# Side-chain replacements in a minibinder against phosducin-like protein 3

The starting design was a 70-residue minibinder that set its β-strands against phosducin-like protein 3 from Dictyostelium discoideum. All structures and binding effects described here were computed, not measured.

Target sequence: MSENNTNNGLDEDFDDDDELAKIREQRMKQLKEESKLKQSFLSTHGELKEIDEQDFLKEVTGTDNVVVHFYHSDFQRCKILDKSLEILAKTHLGTKFLKVNAEKAQFFTGKLGIRILPTLVFFSNGIAVDRCVGFEEFGGIDSFKIEQLAIRISKAGVLDFKHTTGLKIISKQDVKNNKFKEDD

Starting binder sequence: MRKFEDFPESEEMKEFYRRHPDIVVAEPINFSKGQHYYFETEDGTIFFFDENGRLVFTLDKDGRIRKAEQ

Here is the predicted structure of the unmutated complex.
């Protein structure tokens, strides 16, 4: 058995090179997948998109994570909520943010039992899993923090943490710590 | 309200309509991916059918949308 006096490289047998090649190939594959998915999100996500009632079912069932804001154009609270939702849409690309005018979408507004505006309805994998009615969960005040909204959406299971851009609004640790007032 | 015979010919829709005498509304809906149709029952449950007359979604009276079972 010859052991060429360890030039350090002697701890590196051929399996190390082969293993590195596998890891490199897997990383390249993952990077391609992530880039392709992110490119897809840029065409359908990244903004608070207003939809018509006729597109509602398609929009909320066509992707994994959807937040829908039912709004009224004259309500200040809806405008306040829109500002935060627009920021979250730009920073959490894997979540689709939609808004629909409740006056123009009377069919789904009625059938979903939406009686207070704003109302957020959360869809996961095409299924409505939760909703947030008005501002009661934020203490009933107009000045709630965007982090409170982000935590609320995360608790519904529909806030994307994988494809974030820019400054992170919240972390998973922030959700666990319940750092912002959210329960009453 | 529109009558069932205004819908596409579909054995699934015909059989569904026949099995659900509590249907009180039956109408087409123009969705962006083609014409859809819905039946609404007396308890407020809504059944959505695609342009081929296949059941694709339900919306229950509590506001839950579920994809139809295959």

Most of the interface involved the target's helices. Binder I29 and Y38 rested on target F107, binder F31 lay against target Q54, L57 and F108, and binder F48 spanned target L57, F107 and F108. Further across the sheet, binder F57 met target L57 and T61, while binder I65 reached target F56, L57 and F123. Target K111 lay against binder I46 and formed a salt bridge with binder E40, and binder S32 hydrogen-bonded to target D55.

Every replacement was made in the binder, and each variant was compared with the reference, the best design up to that point.

## 1. F57→Y

F57→Y, in strand 4, was slightly favored by the calculation. Tyrosine lay against target L57 and T61 just as phenylalanine had. Its hydroxyl may suit the partly polar surface around the threonine, although no new hydrogen bond appeared. The variant became the reference.

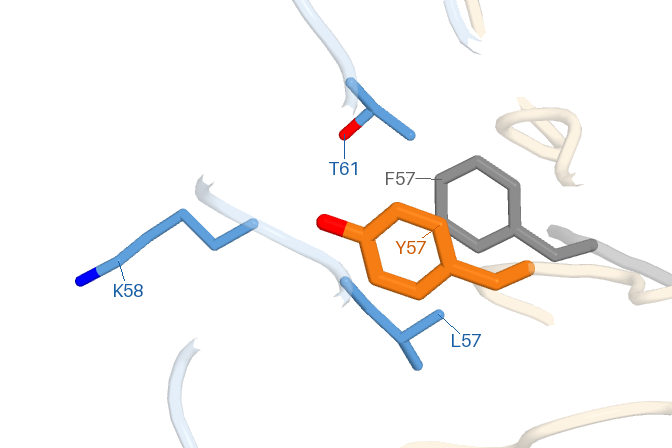
F57→Y with target L57, K58 and T61, showing the old side chain in gray, the new one in orange and target residues in blue. In every panel, a dashed line is a polar contact in that particular model; a bond that most other predictions lack is treated as absent in the text.

## 2. L59→M + G63→Y

With L59→M + G63→Y, the modelled interface improved greatly. In strand 5, glycine had only grazed target L112 and A128, whereas tyrosine packed against both and made a backbone hydrogen bond with A128. In strand 4, methionine merely brushed target K111 and L112, where leucine had rested on L112. Binder F31 traded target L57 and F108 for E53, binder K33 engaged target Q54, and binder I65 left target F56.

Filling the space beside the glycine is a plausible source of the gain, but neither replacement was tested alone. Both were carried forward.

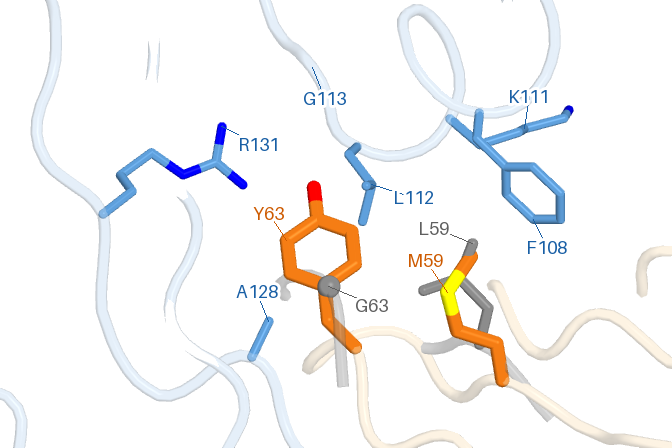
L59→M + G63→Y among target residues including K111, L112, A128 and R131.

## 3. E40→Y

The predicted effect of E40→Y, in strand 2, was negative. Glutamate had paired with the positive charge of target K111, while tyrosine found no lasting partner. Strand 5 also lost its backbone hydrogen bonds to target A128 and G126. Extra packing by binder M59 and Y63 apparently did not compensate, and E40 was retained.

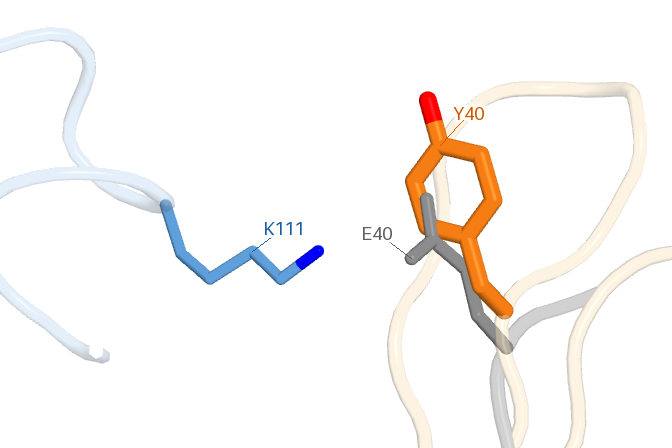
E40→Y beside target K111.

## 4. Y38→W

Y38→W, also in strand 2, was far inferior by the score. Both rings contacted target F107 and K111. Elsewhere, binder K33 lost its hold on target Q54 and approached the like charge of target K58. The larger indole may fit this site poorly, though its own contacts did not show why. The reference stood.

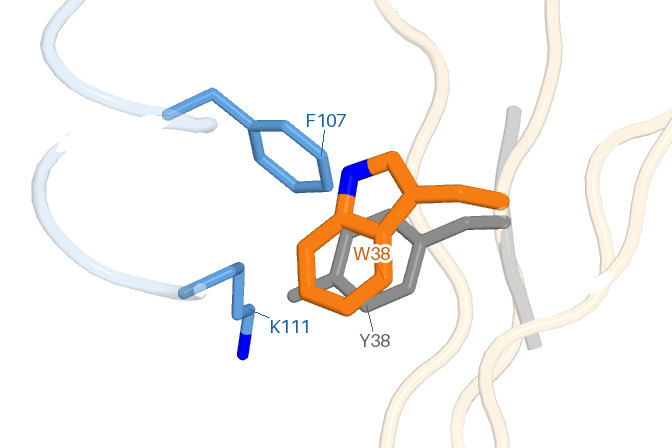
Y38→W with target F107 and K111.

## 5. F31→D

The calculation strongly disfavored F31→D, in strand 1. Phenylalanine had covered target E53 and Q54, but aspartate reached only Q54. Binder K33 lost its backbone hydrogen bond to that glutamine, and binder I65 lost target F123. A short carboxylate probably offers too little surface and an unwelcome charge near target E53. F31 stayed.

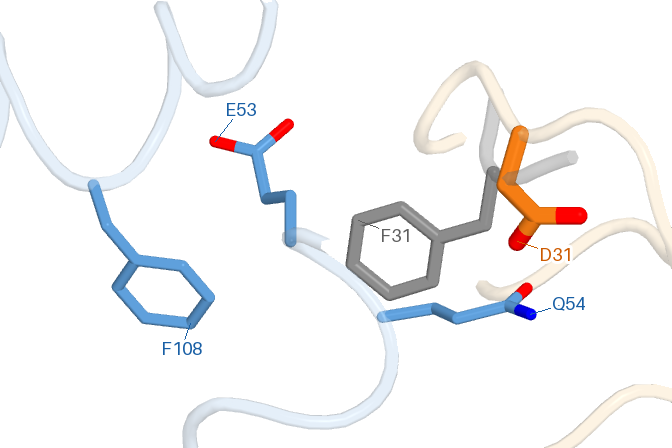
F31→D near target E53, Q54 and F108.

## 6. F31→E

F31→E was expected to hurt binding. Despite its longer reach than aspartate, glutamate kept neither of the ring's contacts with target E53 and Q54. Binder K33 also let go of target Q54, which binder Q35 now touched. The result again suggested that negative charge does not suit this acidic neighborhood, and the variant was set aside.

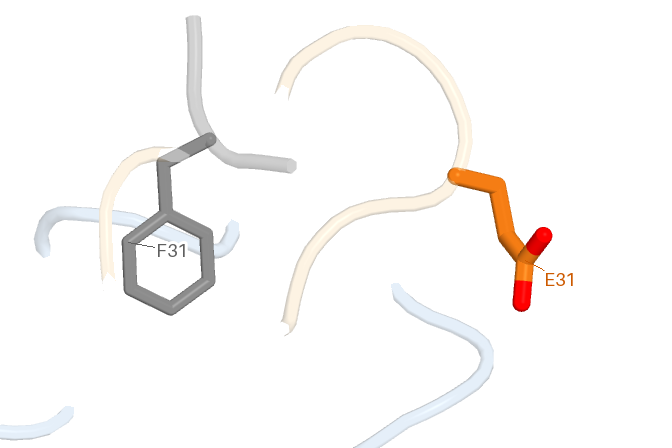
F31→E with the old binder laid onto the new pose and no target residue near enough to draw.

## 7. F16→A + N52→K + V56→L

The combination F16→A + N52→K + V56→L had a positive predicted effect. These binder positions lie in helix 1, a loop and strand 4, respectively, and none had a persistent target contact before or after. The contacts therefore do not explain the gain, which might have arisen within the binder's own fold. All three entered the reference.

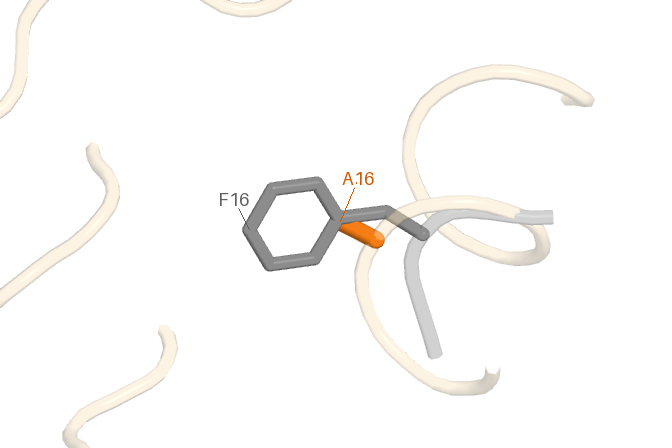
F16→A, with no target residue close enough to be shown.

## 8. Y38→F + Y63→G

Under Y38→F + Y63→G, the modelled interface deteriorated sharply. Binder F38 kept the contacts with target F107 and K111. Binder G63 preserved the backbone hydrogen bond to target A128 but gave up the packing on L112 and A128, although binder M59 now met that leucine. The missing ring seems the likelier cause, but a cost from removing the hydroxyl of binder Y38 could not be excluded. Neither replacement was kept.

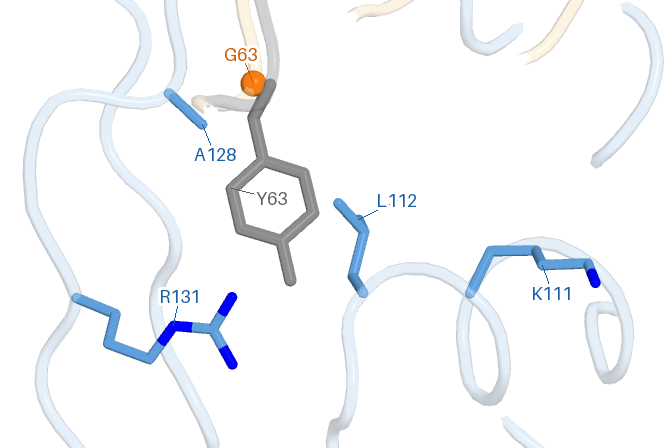
Y63→G with target K111, L112, A128 and R131.

## 9. I65→Y

I65→Y, in strand 5, was heavily disfavored by the calculation. Isoleucine had sat among target L57, T61 and F123. Tyrosine exchanged the threonine for target F108 and L112 and kept the backbone hydrogen bond to target G126, while binder Y63 stopped packing on target A128. The ring may have crowded a site better suited to a compact branched side chain, so reaching new partners brought no benefit. I65 remained.

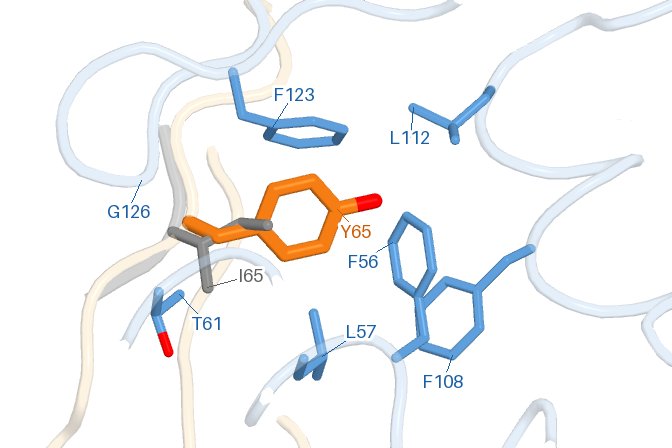
I65→Y among target residues including L57, T61, F108, L112 and F123.

## 10. F4→I + K14→R + Y63→G

The predicted effect of F4→I + K14→R + Y63→G was strongly negative. Binder positions 4, in a loop, and 14, in helix 1, had no stable target contact in either form. Glycine again kept the backbone bond to target A128 while losing the packing on L112 and A128. A second large drop with different accompanying replacements strengthened the inference that the ring at binder position 63 mattered. The reference was unchanged.

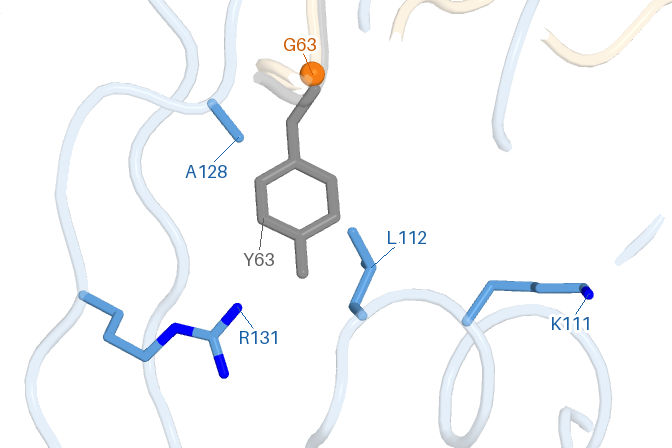
Y63→G facing target K111, L112, A128 and R131.

## 11. Y57→I + I65→H

Y57→I + I65→H was expected to hurt binding considerably. The binder shifted on the target, with its I57 touching target V60 and F123 as well as L57 and T61. Binder H65 lost all of isoleucine's packing and the backbone bond to target G126. A polar imidazole probably suits that largely nonpolar site poorly, though the two effects could not be separated. The pair was dropped.

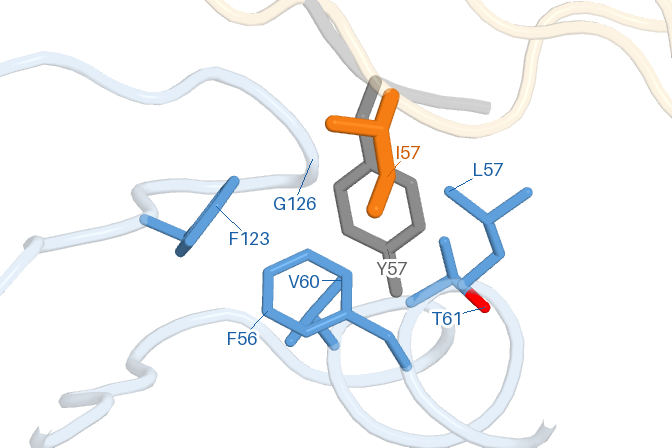
Y57→I with the old binder laid onto the new pose, near target residues including L57, V60, T61 and F123.

## 12. F48→L

F48→L, in strand 3, was inferior by the score. Phenylalanine had bridged target L57, F107 and F108, whereas leucine only skimmed L57. Although still hydrophobic, the smaller side chain apparently could not span the patch or reach its two aromatic rings. F48 was retained.

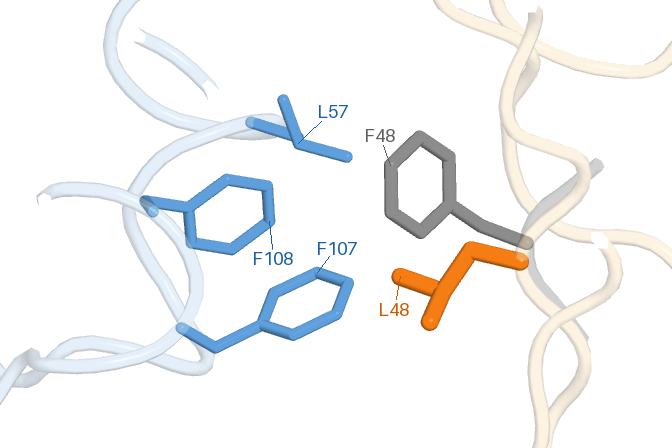
F48→L opposite target L57, F107 and F108.

## 13. Q35→P + Y63→F

Q35→P + Y63→F left predicted binding about the same. In strand 2, proline lightly touched target Q54 and L57, where glutamine had made no lasting contact. Binder F63 lost the packing on target A128 but kept the backbone bond to it and the contact with target L112. This suggested that the tyrosine hydroxyl was dispensable, at least alongside the proline. The reference stood.

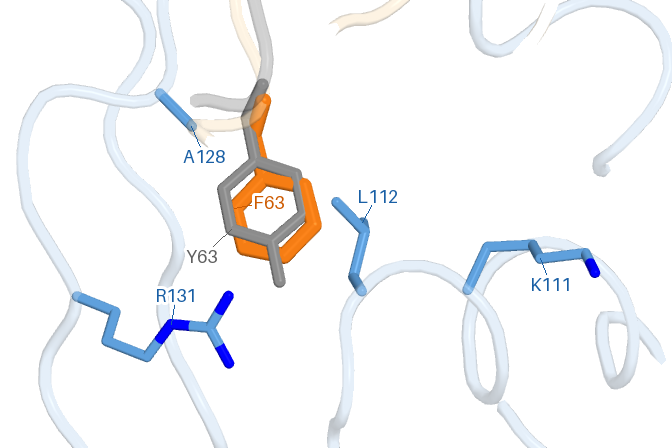
Y63→F with target K111, L112, A128 and R131.

## 14. I29→P + Y38→F

The modelled interface deteriorated greatly with I29→P + Y38→F. In strand 1, proline kept target F107 and added E53, while binder F38 kept target F107 but lost K111. The neighboring backbone rearranged its bonding, with binder N30 and S32 replacing K33 as partners of target Q54. Proline may have distorted the strand, but Y38→F had also featured in variant 8 and could share the blame. Neither was adopted.

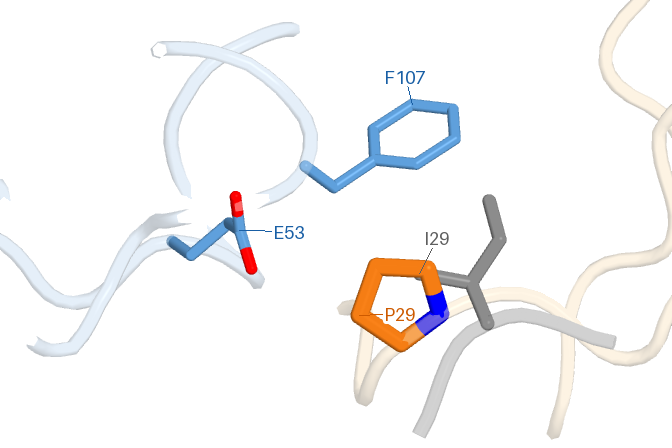
I29→P beside target E53 and F107.

## 15. F31→Y

The calculation was essentially indifferent to F31→Y. Tyrosine covered target E53 and Q54 as phenylalanine had. Elsewhere, binder K33 gained a salt bridge with target D55, and binder Y57 lost target T61. Set beside the acidic replacements, this suggested that an uncharged ring serves here with or without a hydroxyl. F31 stayed in the reference.

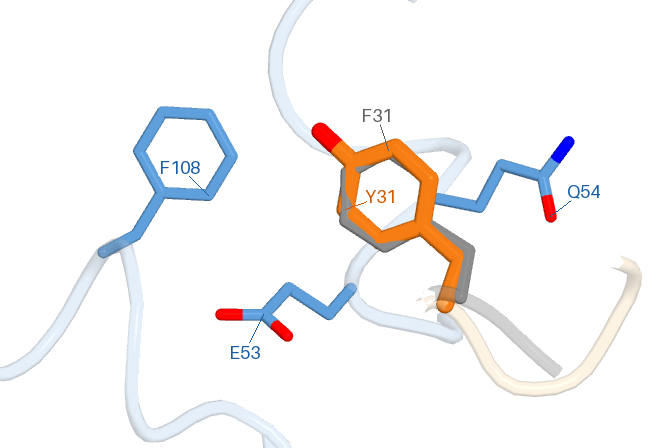
F31→Y near target E53, Q54 and F108.

## 16. K52→N + R54→K + Y63→H

K52→N + R54→K + Y63→H was roughly level with the reference by the score. Binder loop positions 52 and 54 had no steady target partners before or after. Histidine kept the packing on target L112 and the backbone bond to A128, lost the packing on A128, and hydrogen-bonded to the backbone of target K111. A smaller, polar ring thus seemed acceptable here, but the variant was not carried forward.

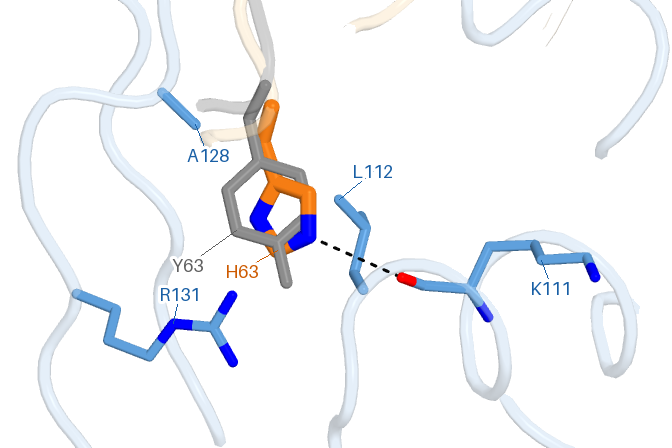
Y63→H with target K111, L112, A128 and R131.

## 17. Y38→W

Y38→W, repeated on the reference from variant 7, again had a strongly negative predicted effect. Tryptophan retained target F107 and K111, and this time binder K33 kept its contacts. The disturbance of that lysine in variant 4 therefore could not account for both results. A poor fit of the indole remained plausible but unconfirmed by the contacts, and Y38 was kept.

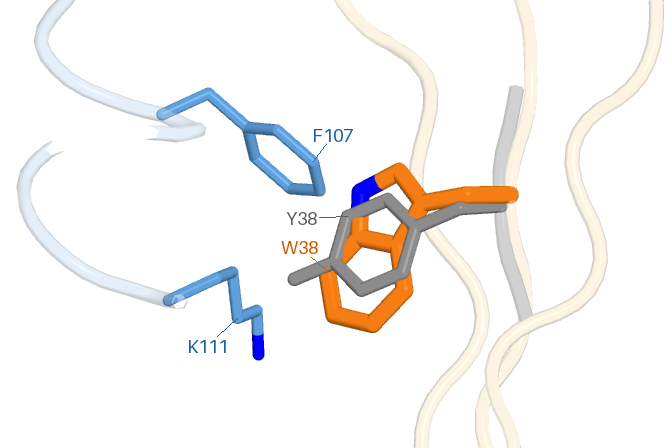
Y38→W against target F107 and K111.

## 18. Y57→H + R64→V

Y57→H + R64→V was expected neither to help nor to hurt appreciably. Histidine stayed on target L57 and exchanged T61 for K58, while binder K67 picked up target T61. In strand 5, valine lay against target I127 as arginine had, suggesting that this contact relied on nonpolar surface more than charge. The reference was unchanged.

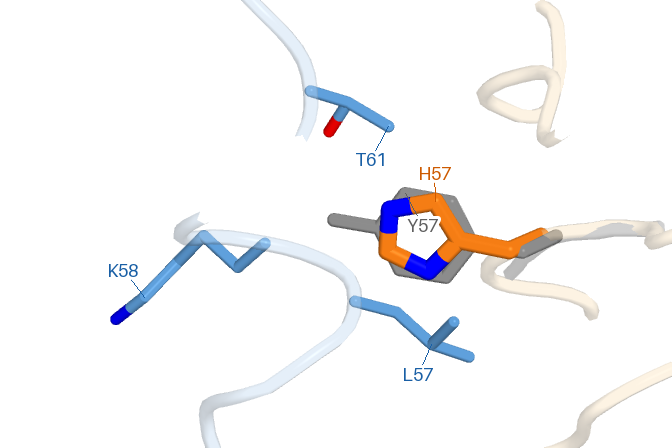
Y57→H with target L57, K58 and T61.

## 19. I65→Q

I65→Q was far inferior by the score. Isoleucine had packed on target L57, T61 and F123 and bonded to the backbone of G126. With glutamine, the binder could not be placed reliably, so no new contacts could be assigned. The result was consistent with a need for a nonpolar side chain here, and I65 was retained.

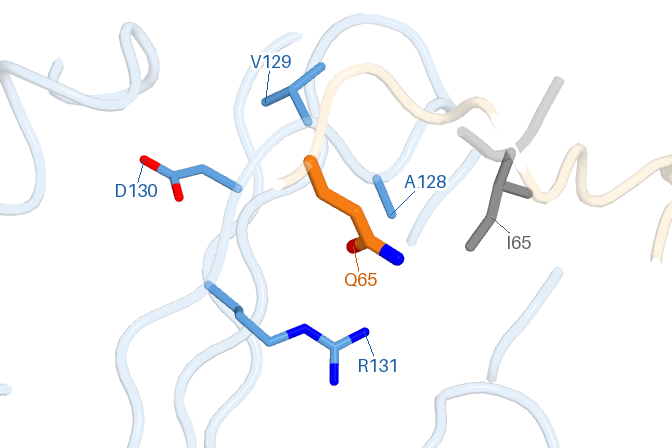
I65→Q with the old binder laid onto the new pose, alongside target A128, V129, D130 and R131.

## The best design and what the target wants

The best design was variant 7, which carried F16→A + N52→K + V56→L + F57→Y + L59→M + G63→Y. The calculation favored it greatly over the start, and its interface was predicted with confidence.

Final binder sequence: MRKFEDFPESEEMKEAYRRHPDIVVAEPINFSKGQHYYFETEDGTIFFFDEKGRLLYTMDKDYRIRKAEQ

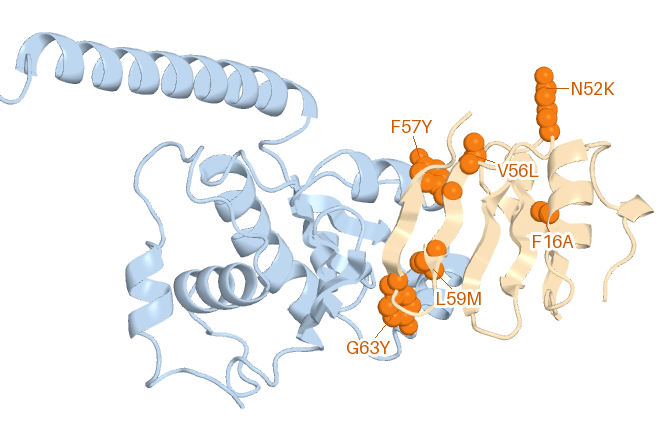
The final complex, with the target in pale blue, the binder in pale orange and side chains that differ from the start as orange spheres.

The predictions favor a sheet that covers the hydrophobic surface around target L57, F107, F108 and L112, with one strand hydrogen-bonded to the backbone of target G126 and A128. On that strand, they favor isoleucine at binder position 65, against target L57, T61 and F123. They also appear to favor a ring at binder position 63, over target L112, where variants carrying tyrosine, phenylalanine or histidine fared similarly.

Across the rest of the binder, the predictions favor phenylalanine at 48 to span the hydrophobic patch, tyrosine at 38 against target F107 and K111, and glutamate at 40 to pair with that lysine. Binder position 31 suits phenylalanine or tyrosine, and position 57 slightly prefers tyrosine to phenylalanine.

The calculations argue against acidic residues at binder position 31, tryptophan at 38, tyrosine in place of the charge at 40, the smaller leucine at 48, and bulky or polar side chains at 65. Glycine at 63, proline at 29 and phenylalanine at 38 also warrant caution, although each was judged only in combination with other replacements.